The target is the bacterial large ribosomal subunit protein uL22: MQATAKQTDIKMTPRKLRRVINEVRGKAAADAMRMLKFMPYFAARVVEHNLTAAIANAAQKFGGRAEELKITEIFADESVTLKRARPRAQGRMYKRFKRTSHLTIKLTKN

The starting design is a 79-residue minibinder: SERRARRLRRELDRMEAEVTRKLDELEEEAEREARRRGGGEDEDEYVEYPDSTEREIDEYWDRPFDEMLEMIKEFLAEQ

Predicted complex (target, then binder):
Amino acid sequence: MQATAKQTDIKMTPRKLRRVINEVRGKAAADAMRMLKFMPYFAARVVEHNLTAAIANAAQKFGGRAEELKITEIFADESVTLKRARPRAQGRMYKRFKRTSHLTIKLTKN
Amino acid sequence: SERRARRLRRELDRMEAEVTRKLDELEEEAEREARRRGGGEDEDEYVEYPDSTEREIDEYWDRPFDEMLEMIKEFLAEQ
């Protein structure tokens, strides 16, 4: 039994997300939430938000509770958000990049 | 305890704010340096700085991150 949550276009590099991700991978969702609550980093708020959604999805899909759910997959992918500073040359605007991320969390009940 | 949790959160918030301020300063300096080297005069254009500079900024973040994480782990282990 598995539930998933995804978030796209996170204004943060995958490296910063992965520092938080690596601390919660493989934990019970309840334990991960307890740790994330104390982390003062914005990356932790992002992971916490997505984990909350995944827990809610599990509860809706098969009645899973955070104590019963394990984080079996969690990963960040790099993406690119183009920033438009001036409306003059579209080609030049598309050369201006801001690194962004996608976050995926999968919870499993055994 | 509630009192110890509040003290921990205050200290963590202080440490994070300092790290964020320092990272912002490092990133601003790196951007100015990249514009000087690349000849980029347009303030509206984002510039990327060298991989070595990006690594230095990332490495600055690592130590404070580890320190705060250990404080959290120690607190939770005592609960």

The site on the target combines a basic helical stretch (R15, K16, R19), the neighboring V20 and E23, and a largely nonpolar patch (M35, F38, M39, P40, Y41) that runs from a helix into a loop. The binder's helix 1 lies against F38 and P40, while its helix 2 extends from the basic stretch to M35. All structures and changes in binding described here are computed, and none has been checked by measurement.

The first mutant is E45→K + D58→E. In the starting design, loop residue E45 has no lasting contact with the target, and D58 in helix 2 rests against the target's R15. Predicted binding is about the same, and neither substitution is kept. K45 also stays clear of the target, while E58 hydrogen-bonds to the target's T13 and makes a backbone hydrogen bond with R15. These exposed polar bonds may do little more than replace bonds to water.

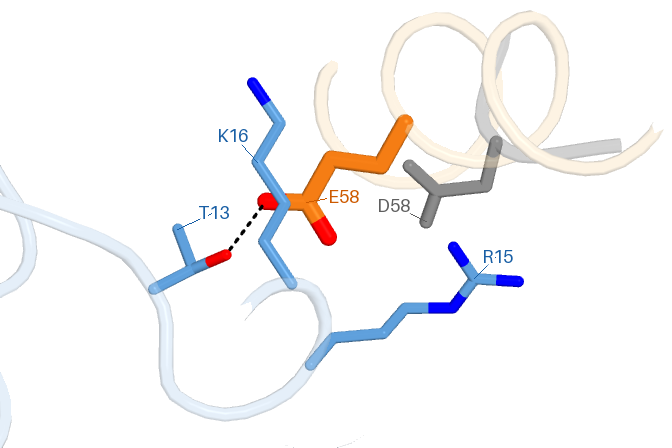
D58→E beside the target's T13, R15 and K16, with the old side chain in gray, the new one in orange and target residues in blue. In every panel, a dashed line is a polar contact in that particular model; some don't hold up in repeat predictions, and the text doesn't count them.

D66→Q removes the charge from a helix 2 residue that forms a salt bridge with the target's R19. The mutant is a poorer predicted binder. Q66 finds no stable partner, and the binder's D62 loses its bridge to R15, although D58 gains a backbone hydrogen bond with R19. A neutral amide probably cannot stand in for a carboxylate among these arginines.

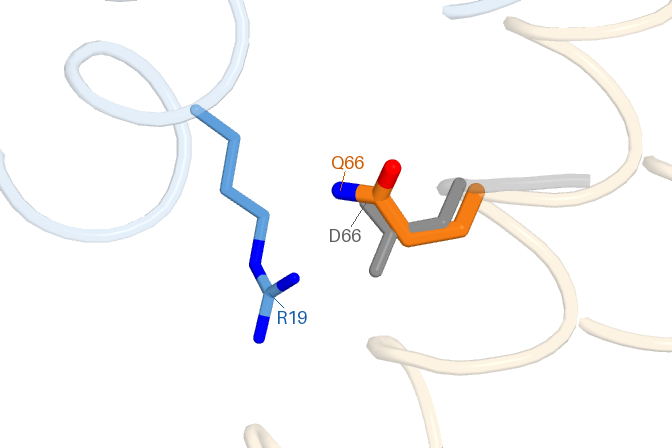
D66→Q with the target's R19.

D58→E, now on its own, lengthens the acidic side chain lying against the target's R15. It makes no real difference to predicted binding, so D58 stays. This time E58 only grazes T13 and R15, which suggests that its earlier hydrogen bonds are not a dependable feature.

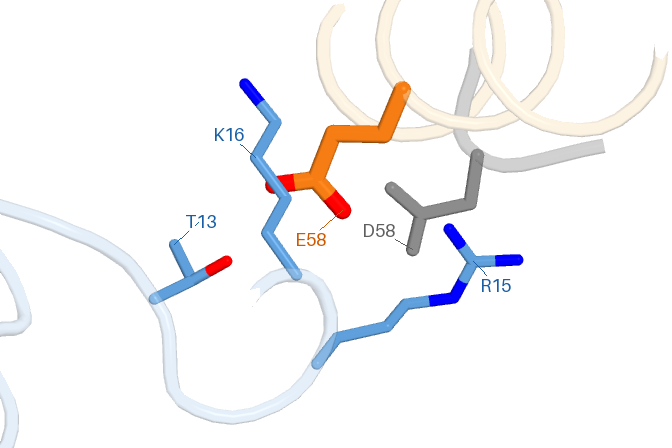
D58→E near the target's T13, R15 and K16.

D58→N + D62→Q turns two helix 2 acids into amides. D58 touches the target's R15, and D62 forms salt bridges with both R15 and R19. The result is a far poorer predicted binder, with no reliable placement on the target. Losing the bridges from D62 is a plausible cause, though this mutant cannot separate the two substitutions.

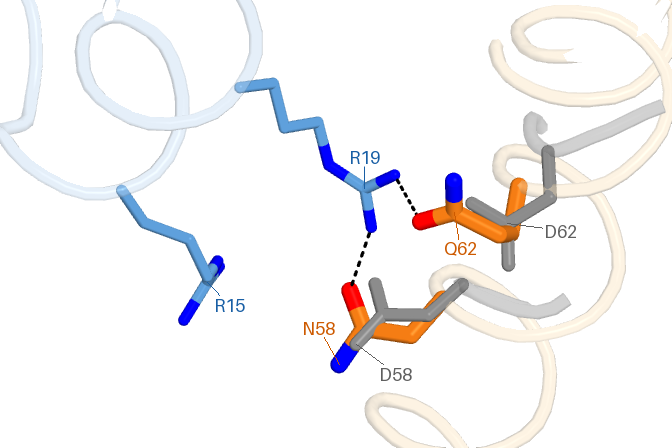
D58→N + D62→Q with the target's R15 and R19.

In W61→V, a small branched side chain replaces the helix 2 tryptophan that lies along the target's K16 and R19. This single substitution gives a much poorer predicted binder, and the model no longer settles on a binding mode. An indole ring can cover the aliphatic stems of lysine and arginine and interact favorably with their charges. Valine is probably too short to supply that surface.

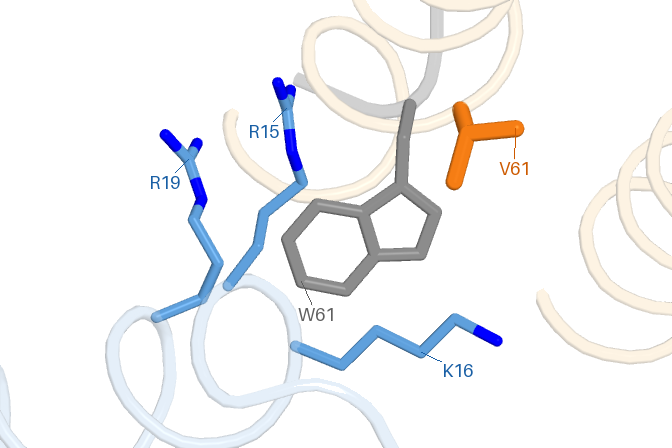
W61→V with the target's R15, K16 and R19.

D62→L + D66→E alters both the acid that bridges the target's R15 and R19 and the acid that bridges R19 alone. Again the mutant is a far poorer predicted binder, and its position on the target is uncertain. Leucine cannot pair with arginine's charge, and glutamate shifts the remaining carboxylate outward. Either could matter, but the loss of D62 is shared with the earlier double-amide mutant.

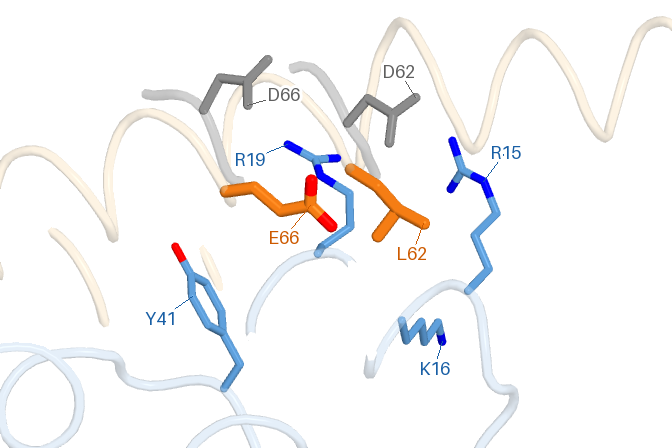
D62→L + D66→E laid onto the earlier design's pose, with the target's R15, K16, R19 and Y41.

P64→N replaces a proline within helix 2 that makes no persistent contact with the target. The mutant is a better predicted binder and becomes the best design so far. N64 only brushes the target's Y41, but the binder shifts its pose, and its Y49 and E54 now meet the target's R96, the latter through a salt bridge. Proline lacks the backbone NH that a regular helix needs, so removing it may let helix 2 seat its other side chains more comfortably.

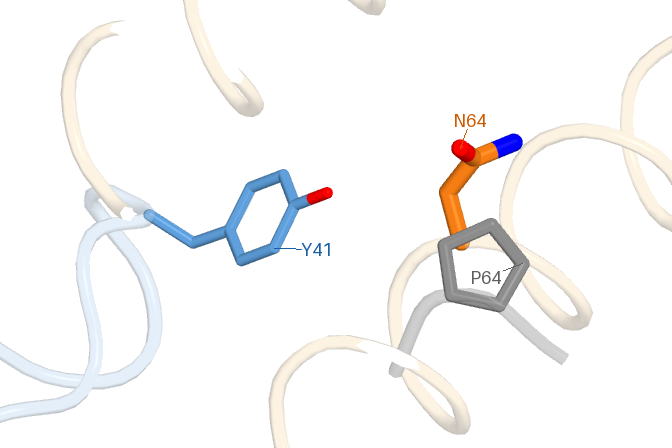
P64→N next to the target's Y41.

With N64 in place, E31→I changes a helix 1 residue that leans on the target's Y94. Predicted binding is essentially unchanged, and the substitution is not retained. I31 has no steady partner, and the contacts of the binder's Y49 and E54 with R96 disappear. Since these losses carry no evident cost, the R96 contacts are unlikely to explain the gain from P64→N.

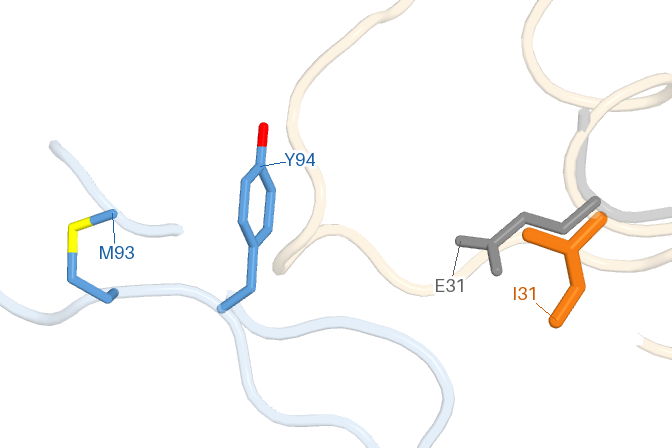
E31→I near the target's M93 and Y94.

F65→W + M68→L reshapes the middle of helix 2, where F65 nestles among the target's R19, V20 and Y41, and M68 covers P40 and Y41. The pair makes a poorer predicted binder than the best design so far. W65 keeps the same neighbors and adds M39, L68 retains P40 and Y41, and the binder's E54 loses its bridge to R96. The contacts do not explain the decline. The larger ring may fit less well, or leucine may have an unsuitable shape.

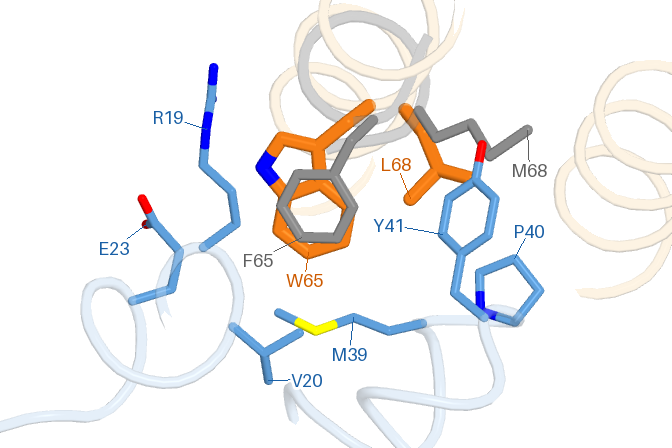
F65→W + M68→L among the target's R19, V20, E23, M39, P40 and Y41.

W61→E + D66→W exchanges aromatic and acidic character along helix 2. W61 contacts the target's K16, R19 and Y41, and D66 pairs with R19. A far poorer predicted binder results. E61 forms a salt bridge with K16 and W66 lies against E23, while the binder's L12 leaves P40 and its E54 leaves R96. The new contacts apparently cannot replace the ring at 61 and the charge at 66, in keeping with the single substitutions at both positions.

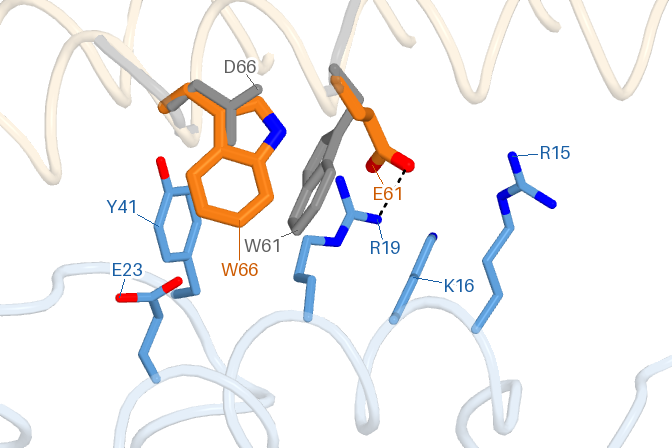
W61→E + D66→W with the target's R15, K16, R19, E23 and Y41.

E43→D shortens a loop residue that has only glancing contact with the target's R88 and R92. The mutant is neither a better nor a poorer predicted binder, and E43 remains. D43 makes no sustained contact, and the bridge from the binder's E54 to R96 is again absent. Both interactions seem peripheral.

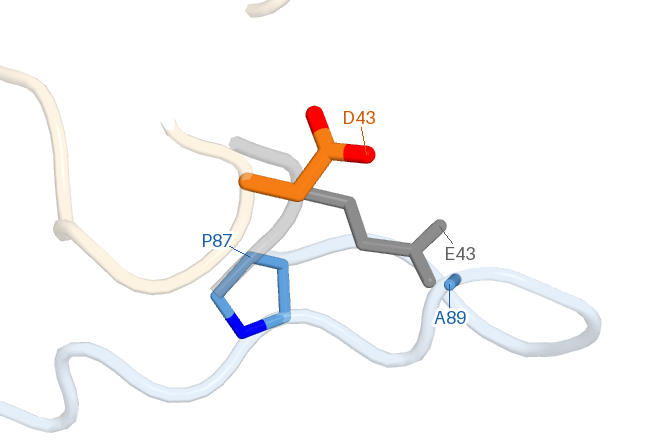
E43→D with the old binder laid onto the new pose, near the target's P87 and A89.

E43→T + L76→E changes that same loop residue, at the fringe of the target's R88 and R92, along with a leucine near the end of helix 2 that sits against M35. This combination is a poorer predicted binder. T43 just reaches R92, E76 keeps only faint contact with M35, and the E54 bridge to R96 is lost. A carboxylate is a poor partner for methionine, which makes L76→E the likelier cause, although it is not tested alone.

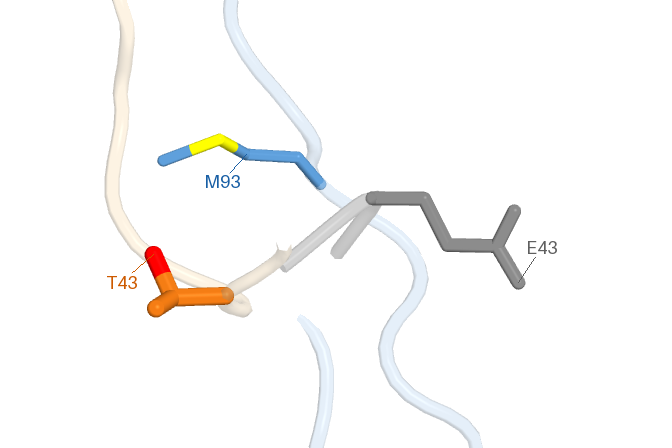
E43→T with the old binder laid onto the new pose, near the target's M93.

E16→L puts a nonpolar side chain on helix 1, where glutamate lies against the target's P40 and Y41. Predicted binding holds level, and the substitution is set aside. L16 touches the same residues, while the binder's Y49 and E54 let go of R96. The aliphatic part of glutamate may already provide what this edge of the patch can use.

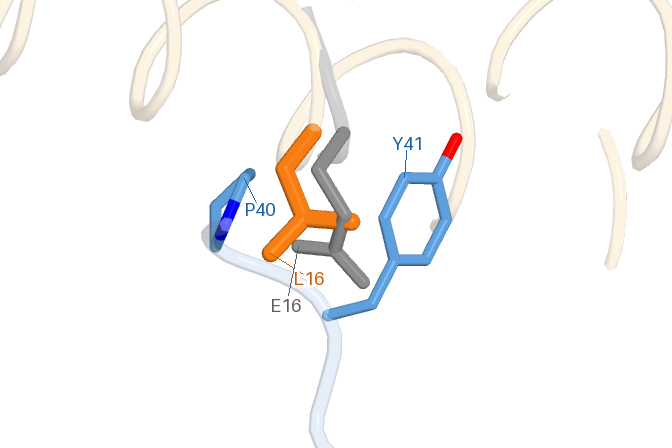
E16→L against the target's P40 and Y41.

D58→N + M68→I changes two helix 2 positions. In the best design so far, D58 touches the target's R15 and forms a salt bridge with it, while M68 covers P40 and Y41. The mutant is a better predicted binder, and both substitutions are carried forward. N58 stays against R15 without the bridge, I68 keeps P40 and Y41, and the Y49 and E54 contacts with R96 drop away. The less flexible isoleucine may suit those rings, but neither substitution can be credited alone. Because N58 is tolerated here, D62→Q becomes the stronger suspect in the double-amide mutant.

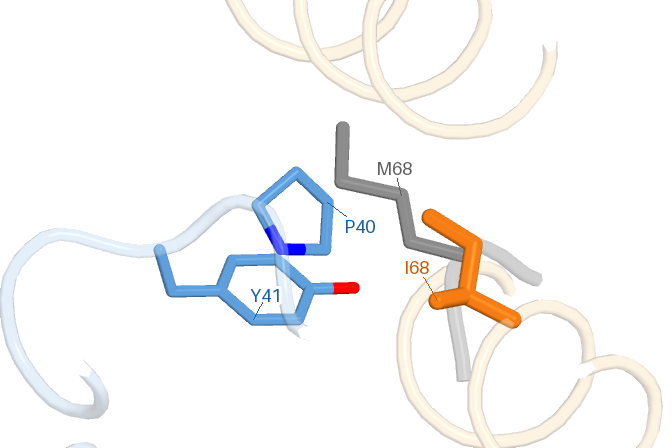
M68→I against the target's P40 and Y41.

D42→E + F75→I combines a loop residue that has no regular target contact with a helix 2 phenylalanine that rests on the target's F38. It is a much poorer predicted binder, and no dependable bound arrangement emerges. Loss of the contact between aromatic rings is a reasonable explanation, and F75 may also support the binder's own fold. A contribution from the loop substitution cannot be excluded.

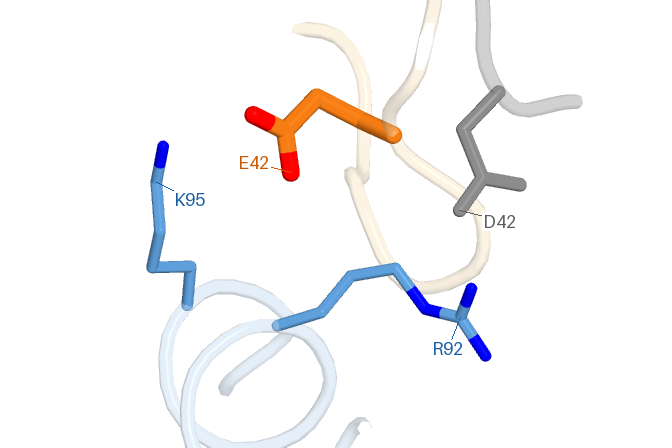
D42→E laid onto the earlier design's pose, near the target's R92 and K95.

D13→A trims a helix 1 residue that only skims the target's P40. Predicted binding stays comparable, so D13 is left in place. A13 skims P40 too, and the binder's R9 is no longer close to the like-charged R45 of the target. Easing that possible repulsion brings no clear benefit, suggesting that little is at stake at this rim.

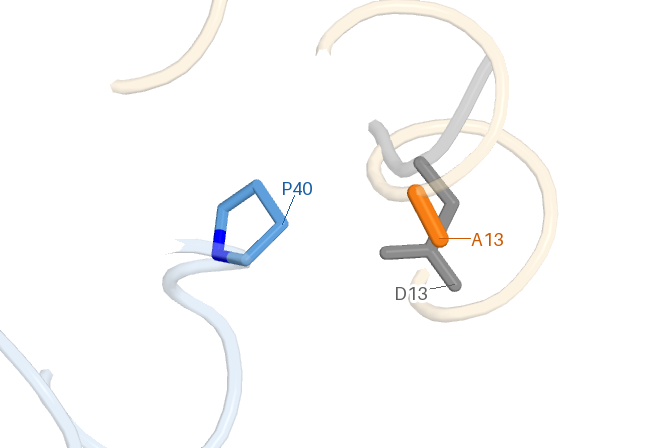
D13→A beside the target's P40.

L69→Y + L76→Y introduces two aromatic rings on helix 2, where L69 meets the target's E23 and L76 meets M35. The mutant is a far poorer predicted binder, without a trustworthy docking position. One or both tyrosines may be too bulky or too polar for spaces that accommodate leucine, keeping the helix from lying flat on the target.

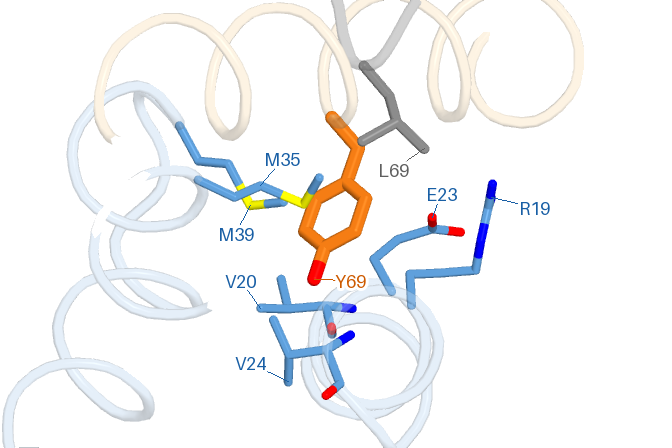
L69→Y laid onto the earlier design's pose, among the target's R19, V20, E23, V24, M35 and M39.

A5→E adds length and charge near the start of helix 1, where alanine touches the target's F38. This makes the design a poorer predicted binder. E5 still touches F38 and the binder's N64 gains a hydrogen bond with Y41, but its L12 loses P40. A larger, charged side chain beside the phenyl ring may nudge helix 1 away from the nonpolar patch.

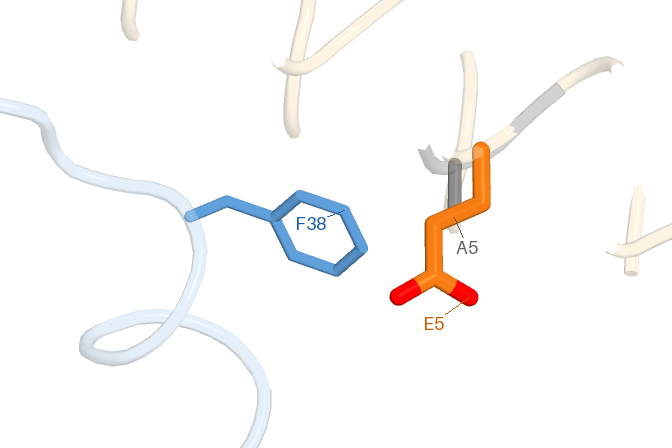
A5→E against the target's F38.

E54→R + L69→I reverses the charge of a helix 2 residue in slight contact with the target's R99 and reshapes the leucine lying against E23. The mutant is a better predicted binder, and both substitutions are kept. R54 has no consistent target contact, whereas I69 retains E23 and also reaches M39. A closer fit to the nonpolar patch could account for the gain, though an indirect effect of R54 remains possible.

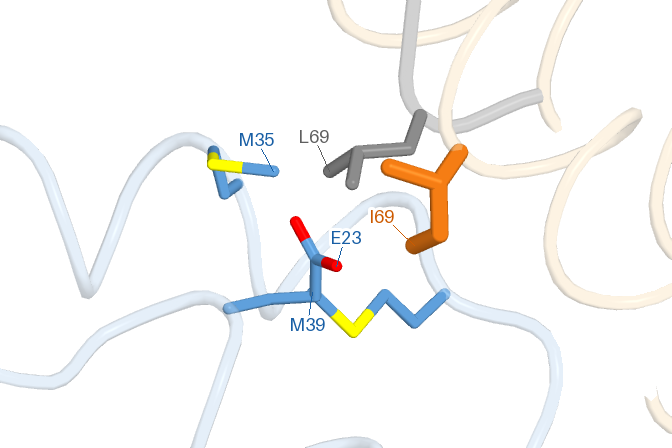
L69→I with the target's E23, M35 and M39.

This mutant is the best design overall. It carries E54→R + D58→N + P64→N + M68→I + L69→I and is a far better predicted binder than the starting design, with a confidently modelled interface that also includes a salt bridge from the binder's D42 to the target's R86.

The final sequence is: SERRARRLRRELDRMEAEVTRKLDELEEEAEREARRRGGGEDEDEYVEYPDSTRREINEYWDRNFDEIIEMIKEFLAEQ

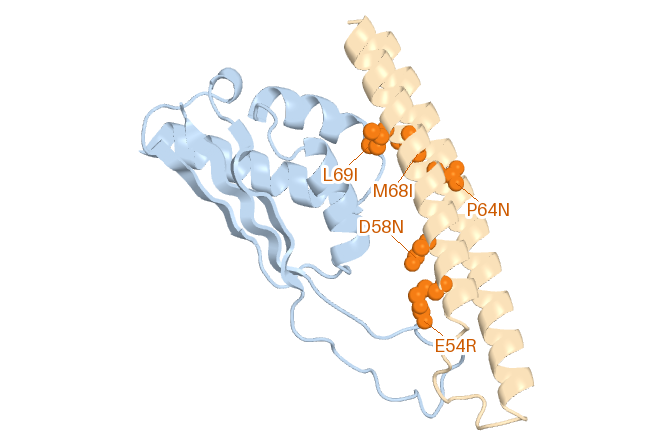
The whole final complex, with the target in pale blue, the binder in pale orange and the side chains that differ from the start as orange spheres.

For this target, the predictions favor a binder whose helix 2 matches the basic stretch at one end and the nonpolar patch at the other. At the basic end, they favor a broad aromatic side chain, W61, along the target's K16 and R19, with aspartates at 62 and 66 pairing with R15 and R19. Single substitutions support the roles of 61 and 66, while the evidence for 62 comes from double mutants. Position 58 can do without its charge.

Across the patch, the favored binder has F65 against the target's V20 and Y41, I68 over P40 and Y41, I69 and I72 at M39, and L76 at M35. The target's F38 is surrounded by the binder's A5, L8, R9, L12, I72 and F75, with a small residue preferred at 5 and probably an aromatic one at 75. The binder's K73 pairs with the target's E23 throughout the start and final models, but its importance is untested.

The predictions argue against proline at binder position 64, against new charges facing the target's F38 or M35, and, less certainly, against larger rings at binder positions 65, 69 and 76. Contacts with the target's outlying R96 come and go without tracking predicted binding, so the models favor preserving the central charge pairs and nonpolar fit over adding contacts at the edges.